Researcher: The target is a segment of centrosome-associated protein 350, and the binder is a nanobody.

Target: GSSGSSGVEHEQQVTESPSLASVPTADELFDFHIGDRVLIGNVQPGILRFKGETSFAKGFWAGVELDKPEGNNNGTYDGIAYFECKEKHGIFAPPQKISHIPENFDDYVDINEDEDSGPSSG

Starting nanobody: QVQLQESGGGLVQAGDSLRLSCAASGRISSSYAMGWFRQAPGKEREFVAASGWSTYYADSVKGRFTISRNNAKNTVYLQMNSLKPEDTAVYYCVADRDSDAFYIVGDTVIDYWGQGTQVTVSS

Backbone model:
Amino acid sequence: GSSGSSGVEHEQQVTESPSLASVPTADELFDFHIGDRVLIGNVQPGILRFKGETSFAKGFWAGVELDKPEGNNNGTYDGIAYFECKEKHGIFAPPQKISHIPENFDDYVDINEDEDSGPSSG
Amino acid sequence: QVQLQESGGGLVQAGDSLRLSCAASGRISSSYAMGWFRQAPGKEREFVAASGWSTYYADSVKGRFTISRNNAKNTVYLQMNSLKPEDTAVYYCVADRDSDAFYIVGDTVIDYWGQGTQVTVSS
Repeated sequence: GSSGSSGVEHEQQVTESPSLASVPTADELFDFHIGDRVLIGNVQPGILRFKGETSFAKGFWAGVELDKPEGNNNGTYDGIAYFECKEKHGIFAPPQKISHIPENFDDYVDINEDEDSGPSSG
Repeated sequence: QVQLQESGGGLVQAGDSLRLSCAASGRISSSYAMGWFRQAPGKEREFVAASGWSTYYADSVKGRFTISRNNAKNTVYLQMNSLKPEDTAVYYCVADRDSDAFYIVGDTVIDYWGQGTQVTVSS
């Protein structure tokens, strides 16, 4: 008989994602400045407090202080402070999730001044 | 419309194994990162595992759970060995185009979520 099969084989196919290890990360937020009003996911407003590389993951990252406590940190991750904000107001996201606030966003925020906003279903 | 469909949950005893599957449809391609979060009763959702540019595991499951992926079927799997009562939770499949660092970004910025499948581990 032929050689036996490996006992650790599974239906495992690792996607061929690009490797970024040897090239410095470009400033993918060059059009943004610390202190700018930004949106995360085109819907959640906040203030850009950090942009750059981090110790927790490869790539370029934004740190944002959200207006509402819908984040998951206070600006510190894994013992390293990248910025400072109230607990649950901080969030880190890749640059693709960050956008400038449209000129009419103050009108949008006024419309959303909703004291009894329940979560949407889903 | 992009959808994620979980399967494979159920009731098992401590020490048992289960394999969860999550099939992606719509525009989710093999370039999307996919992974799992879970939510135990009365707890916040927590990261479990991710398969993207790299493979990541929460410390609480490392060595017991294995994430794998079949790109041709656009399906991600979570092999869960040596289950403990603490693993009891609803397990959610997730997918995102822009990040595989789900342990950082959390549930606020991940684009696609399944409806969840219940895993219950009795002692």

Where is the site?

Modeller: It spans strands and loops around target F56, W61, Y77 and F92, plus K97 on a helix. The nanobody meets it mainly through CDR3. All structures and binding outcomes here are computed, not measured. Numbering is sequential along each chain, with no antibody scheme.

Researcher: Should I prioritize the variant with nanobody substitutions W53L, D96V and I104F?

Modeller: No, predicted binding falls sharply. In CDR3, D96 forms a salt bridge with target K97, and I104 nestles among the target's aromatic rings. Valine removes the charge and phenylalanine may crowd the rings, but the variant has no reliable pose to confirm either cause.

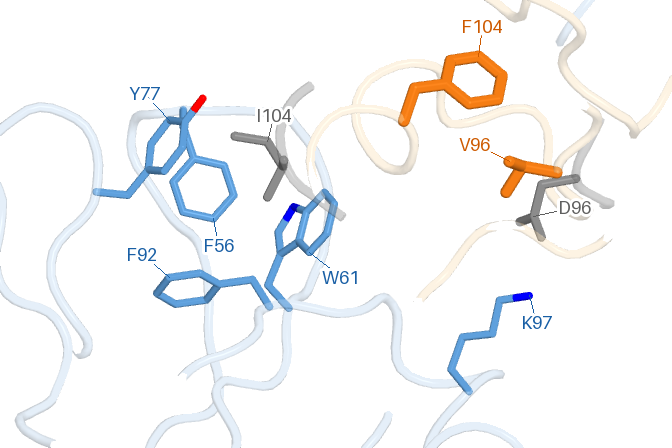
I104F and D96V overlaid on the earlier pose, with old side chains gray, new ones orange, and target F56, W61, Y77, F92 and K97 blue. Here and below, any dashes link polar atoms that lie close in one sampled model; only those that persist from model to model count as bonds in the text.

Researcher: What's the effect of W53S, V105E and V109P on binding?

Modeller: Strongly negative, as modelled. These CDR3 valines rest on target W61 and I40, respectively. Glutamate probably suits an aromatic surface poorly, and proline may disturb the backbone hydrogen bond to target K97.

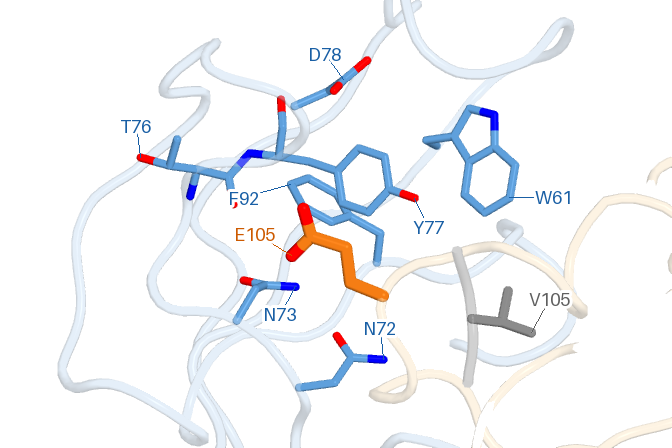
V105E overlaid on the earlier pose, near target W61, N72 and F92.

Researcher: Tell me if G52R, D96E and T108I compromise binding.

Modeller: Yes, predicted binding is compromised, and the pose is uncertain. Glutamate keeps the charge facing target K97 but lengthens its reach, arginine adds bulk to CDR2, and isoleucine removes a CDR3 hydroxyl near target E70. Any could contribute.

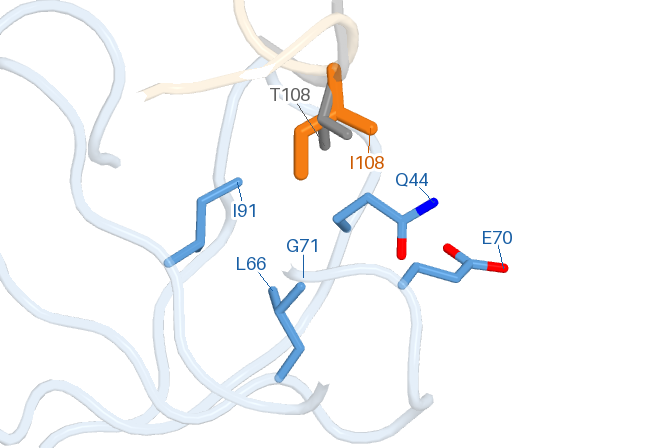
T108I beside target Q44, L66, E70 and I91.

Researcher: Would swapping the running best for the S31T, W53S and F102I variant improve our hit?

Modeller: No, it's a predicted setback. None of these positions, one in each CDR, steadily touches the target, so contacts don't explain it.

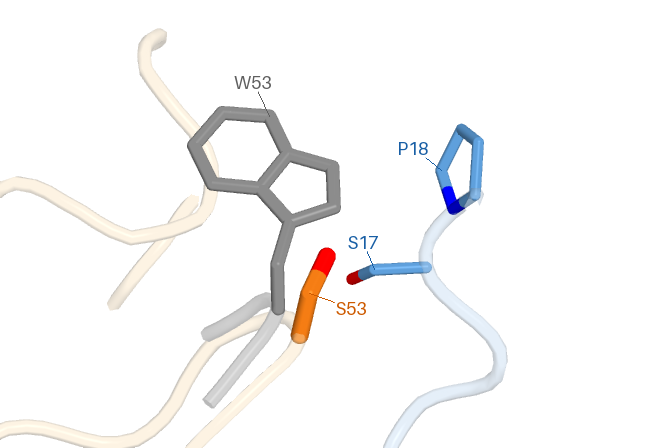
W53S overlaid on the earlier pose, near target S17 and P18.

Researcher: Is the S30G, W53T and T108H variant an improvement?

Modeller: No, it's a large predicted step backward. Only T108 has steady contacts, lying against target I91 and hydrogen-bonding to the backbone of E70. Histidine may fit badly, or losing the nanobody's W53 may unsettle its loops.

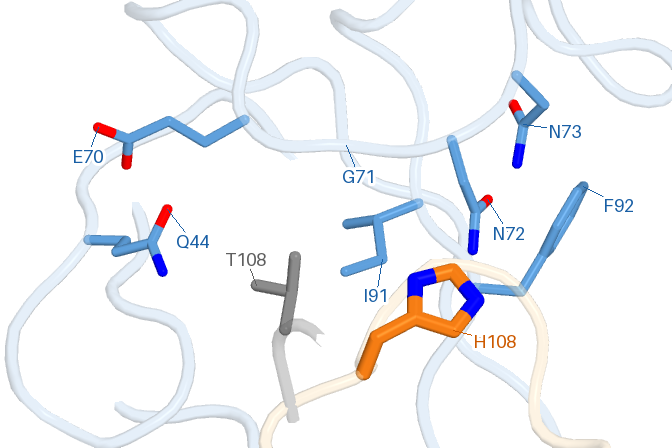
T108H overlaid on the earlier pose, near target E70 and I91.

Researcher: Should I prioritize V105T, G106P and T108W?

Modeller: Yes, predicted binding rises, and this becomes the running best. W108 keeps threonine's contacts and also covers target I40, Q44 and L66. P106 settles against target G71, N72 and I91, while T105 only grazes the surface. The pose shifts, and framework E44 loses its salt bridge to target K88. Broader nonpolar packing plausibly outweighs the losses, though no substitution is isolated.

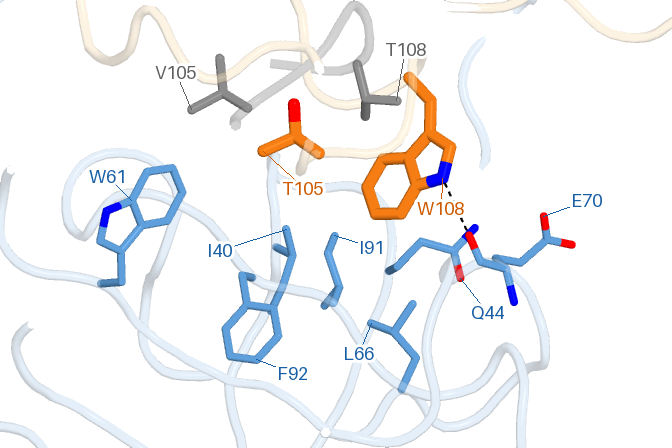
T108W and V105T with target I40, Q44, W61, L66 and I91.

Researcher: What's the effect of S30A, D96F and S99K?

Modeller: Strongly negative in the prediction, with no dependable pose. Phenylalanine cannot replace D96's salt bridge to target K97, and lysine may be too long where the small S99 of CDR3 meets target P94.

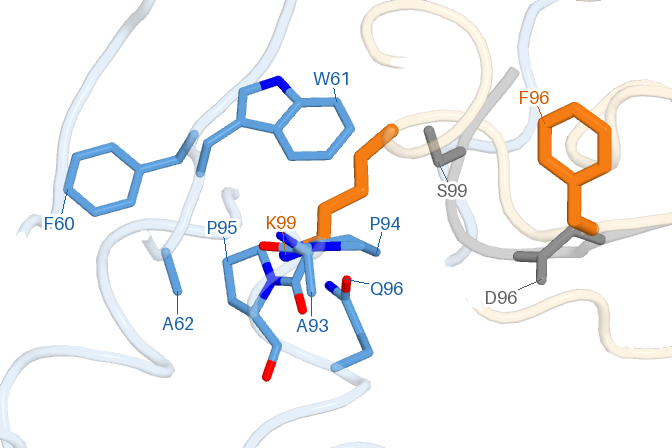
S99K and D96F overlaid on the earlier pose, near target W61, P94 and Q96.

Researcher: Tell me if W53A, D98N and T105N compromise binding.

Modeller: Yes, predicted binding is badly compromised. In the running best, W53 leans on target K58, and D98 of CDR3 pairs with target K97. Removing both the ring and the charge could explain why no clear pose emerges.

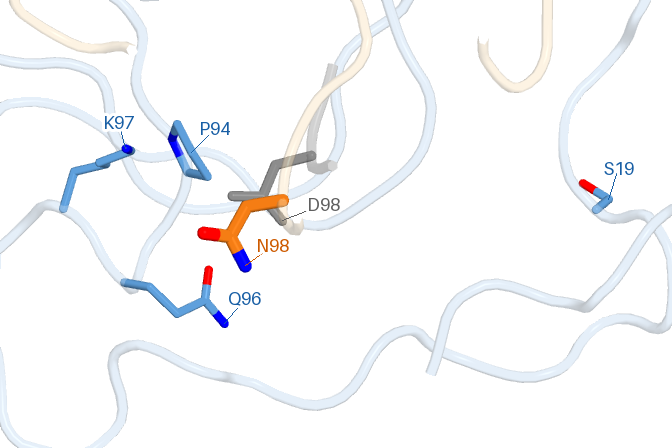
D98N beside target P94, Q96 and K97.

Researcher: Would switching to the R97E, Y103F and D107Q variant improve our hit?

Modeller: Yes, it's a predicted improvement, and all three CDR3 substitutions carry forward. F103 gives up tyrosine's hydrogen bond to the backbone of target F56, but stays on Y77 and reaches V8. The nanobody's E97 loses a backbone hydrogen bond to target S19 and, like Q107, has no steady partner. As the pose shifts, P106 leaves target N72 and W108 leaves target I91. These contacts don't readily explain the gain.

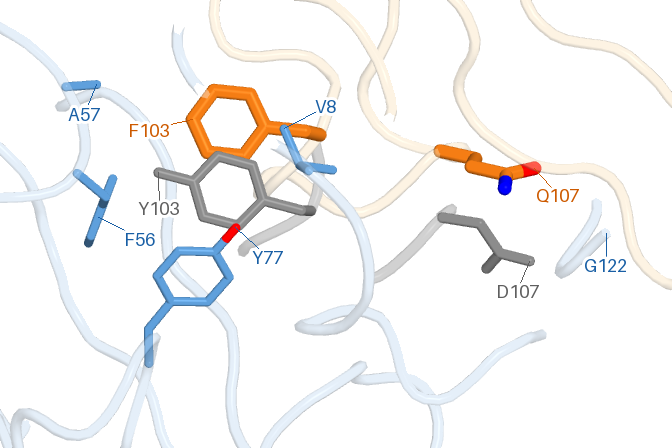
Y103F and D107Q with target V8, F56 and Y77.

Researcher: Is the S54T, D59S and D98N variant an improvement over that?

Modeller: No, it's a predicted step backward. N98 still rests on target P94 and Q96 but lacks the salt bridge to K97. In CDR2, S59 loses aspartate's contact with target G7, and position 54 remains peripheral. The missing charge pair is a plausible cause, though not isolated.

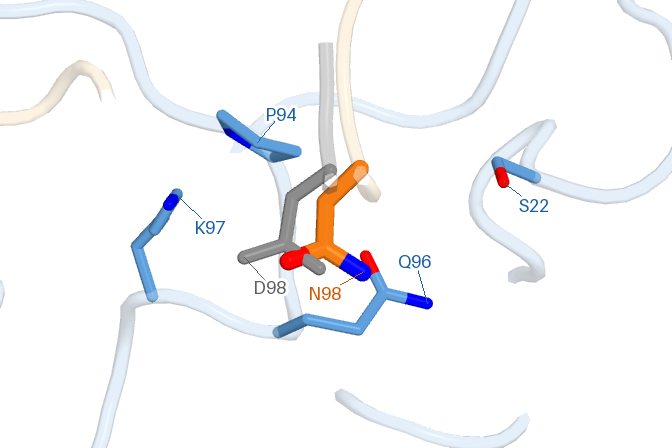
D98N with target S22, P94, Q96 and K97.

Researcher: Should I prioritize T105I?

Modeller: Yes, predicted binding rises greatly, making this the running best. Both side chains lie against target W61, but isoleucine replaces the hydroxyl with more hydrocarbon, which probably suits the indole ring better. The nanobody's W108 also gains contact with target V43.

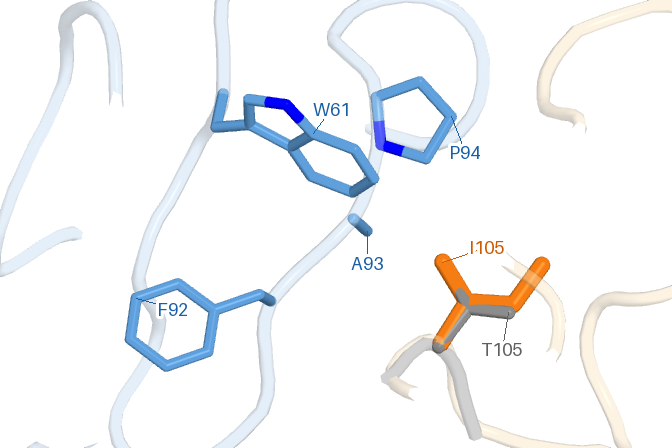
T105I beside target W61, F92, A93 and P94.

Researcher: What's the effect of D98Y, I105F and D111Y?

Modeller: Strongly negative, as computed, and the pose is unresolved. Both CDR3 aspartates form salt bridges with target K97, which tyrosines cannot do. Phenylalanine may also be too bulky against target W61.

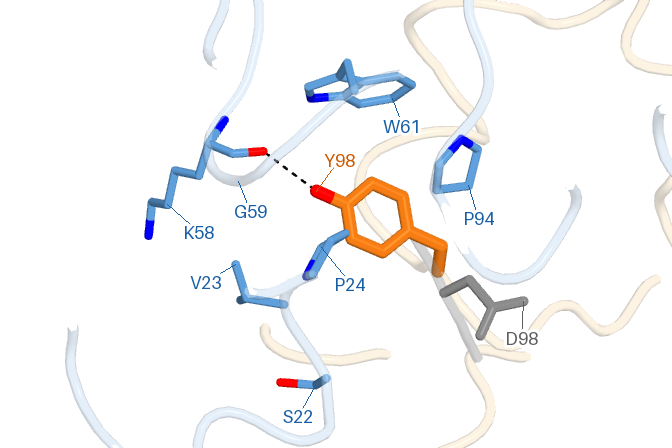
D98Y near target K58, W61 and P94.

Researcher: Tell me if S99G compromises binding.

Modeller: Yes, predicted binding weakens. Serine sits against target P94, whereas glycine hardly reaches it, and the pose shifts. Lost packing or a more flexible loop could be responsible.

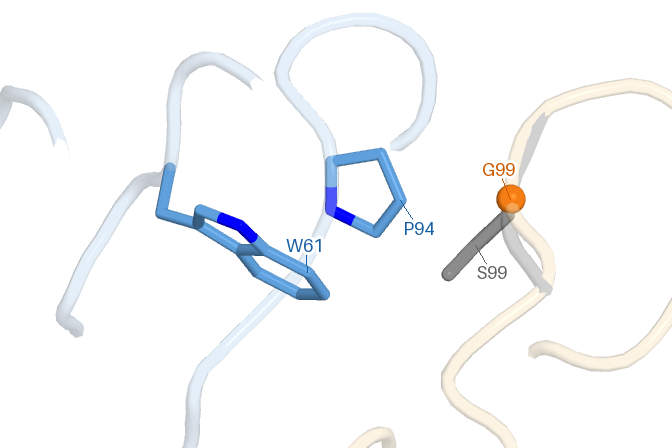
S99G beside target W61 and P94.

Researcher: Would swapping to I104W, W108S and V109N improve our hit?

Modeller: No, it's a major predicted setback, with no trustworthy pose. Tryptophan probably overfills I104's place among the target's aromatics, while serine cannot cover target I40, V43, Q44 and L66. Asparagine also adds polarity where V109 lies along target K97.

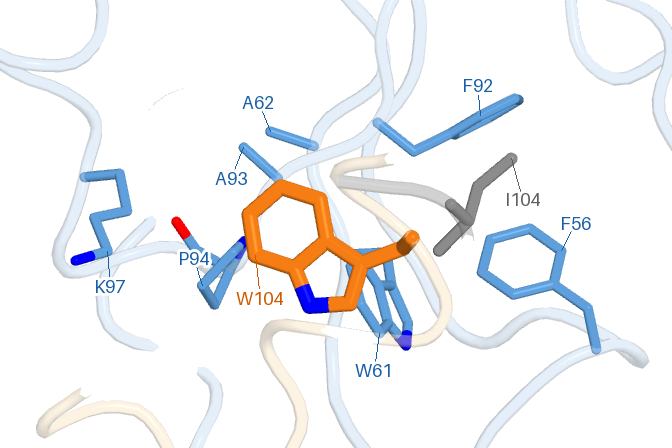
I104W overlaid on the earlier pose, near target F56, W61 and F92.

Researcher: Is the S54K, F103W and V109E variant an improvement?

Modeller: No, predicted binding takes a large step backward. In a shifted pose, W103 only brushes target F56 and Y77, where phenylalanine sits snugly, and I104 loses target W61. E109 keeps the backbone hydrogen bond to target K97 and touches A93 but gains no salt bridge, while K54 has no steady partner. Disrupted aromatic packing may be the main cost.

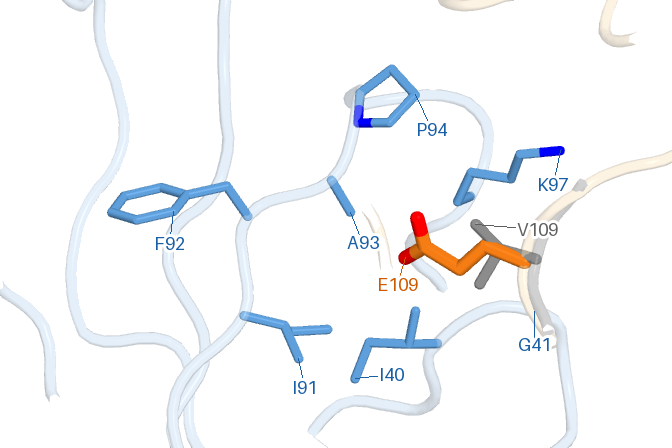
V109E near target I40, A93 and K97.

Researcher: Should I prioritize F103L?

Modeller: No, predicted binding falls. Leucine loses target F56 and only skims Y77, and neighbouring I104 again loses target W61. A flat, six-membered ring seems to fit here and may help position its neighbour.

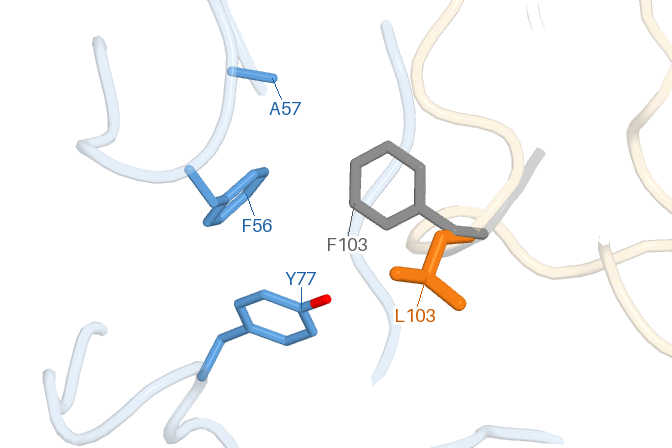
F103L beside target F56, A57 and Y77.

Researcher: What's the effect of D98G, S99G and W108T?

Modeller: Strongly negative, as modelled. The glycines keep only faint contacts, D98's salt bridge disappears, and T108 merely grazes target Q44. The shifted pose brings I105 onto target P94 and V109 onto target I40, apparently too little to compensate.

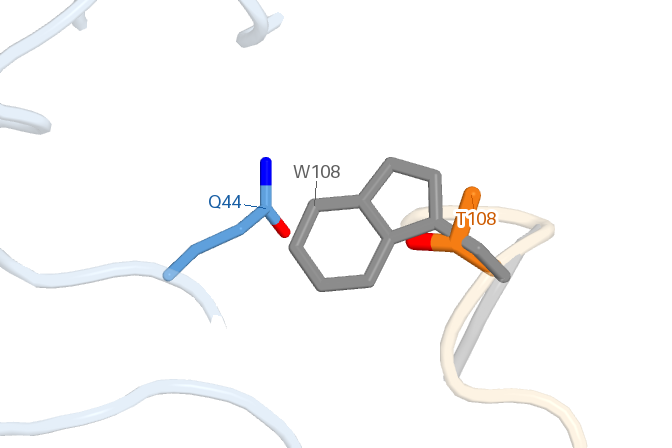
W108T beside target Q44, with the old binder overlaid on the new pose.

Researcher: Which design is best overall?

Modeller: The one carrying R97E, Y103F, V105I, G106P, D107Q and T108W. It is predicted to bind far better than the start, with a confidently modelled interface.

Final nanobody: QVQLQESGGGLVQAGDSLRLSCAASGRISSSYAMGWFRQAPGKEREFVAASGWSTYYADSVKGRFTISRNNAKNTVYLQMNSLKPEDTAVYYCVADEDSDAFFIIPQWVIDYWGQGTQVTVSS

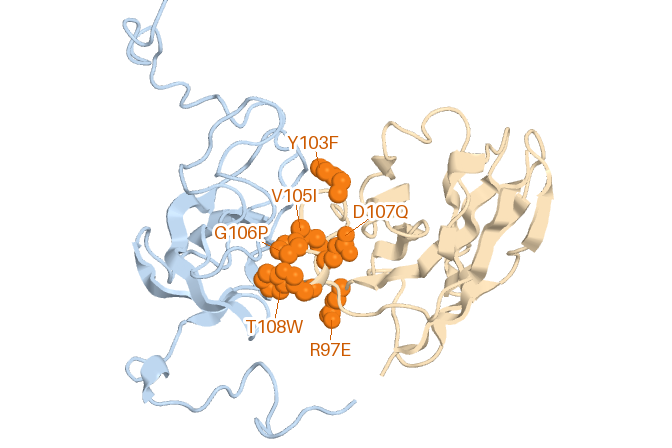
The final complex, with the target pale blue, the binder pale orange and side chains that differ from the start as orange spheres.

Researcher: What does this target want from a binder?

Modeller: The predictions favor a CDR3 that combines fitted hydrophobic side chains with acidic ones. Nanobody F103, I104 and I105 cover the target's aromatic cluster, with A101 also on target W61, and isoleucine over threonine at 105 is the clearest single gain. A broad W108 spans target I40, V43, Q44 and L66, while P106 meets target I91. Nanobody D96, D98 and D111 pair with target K97, and the small S99 rests on target P94.

The predictions disfavor glycine at 99 and leucine at 103. They also argue against removing those acidic charges, enlarging 103 or 104, or shrinking 108, though that evidence comes only from combined substitutions.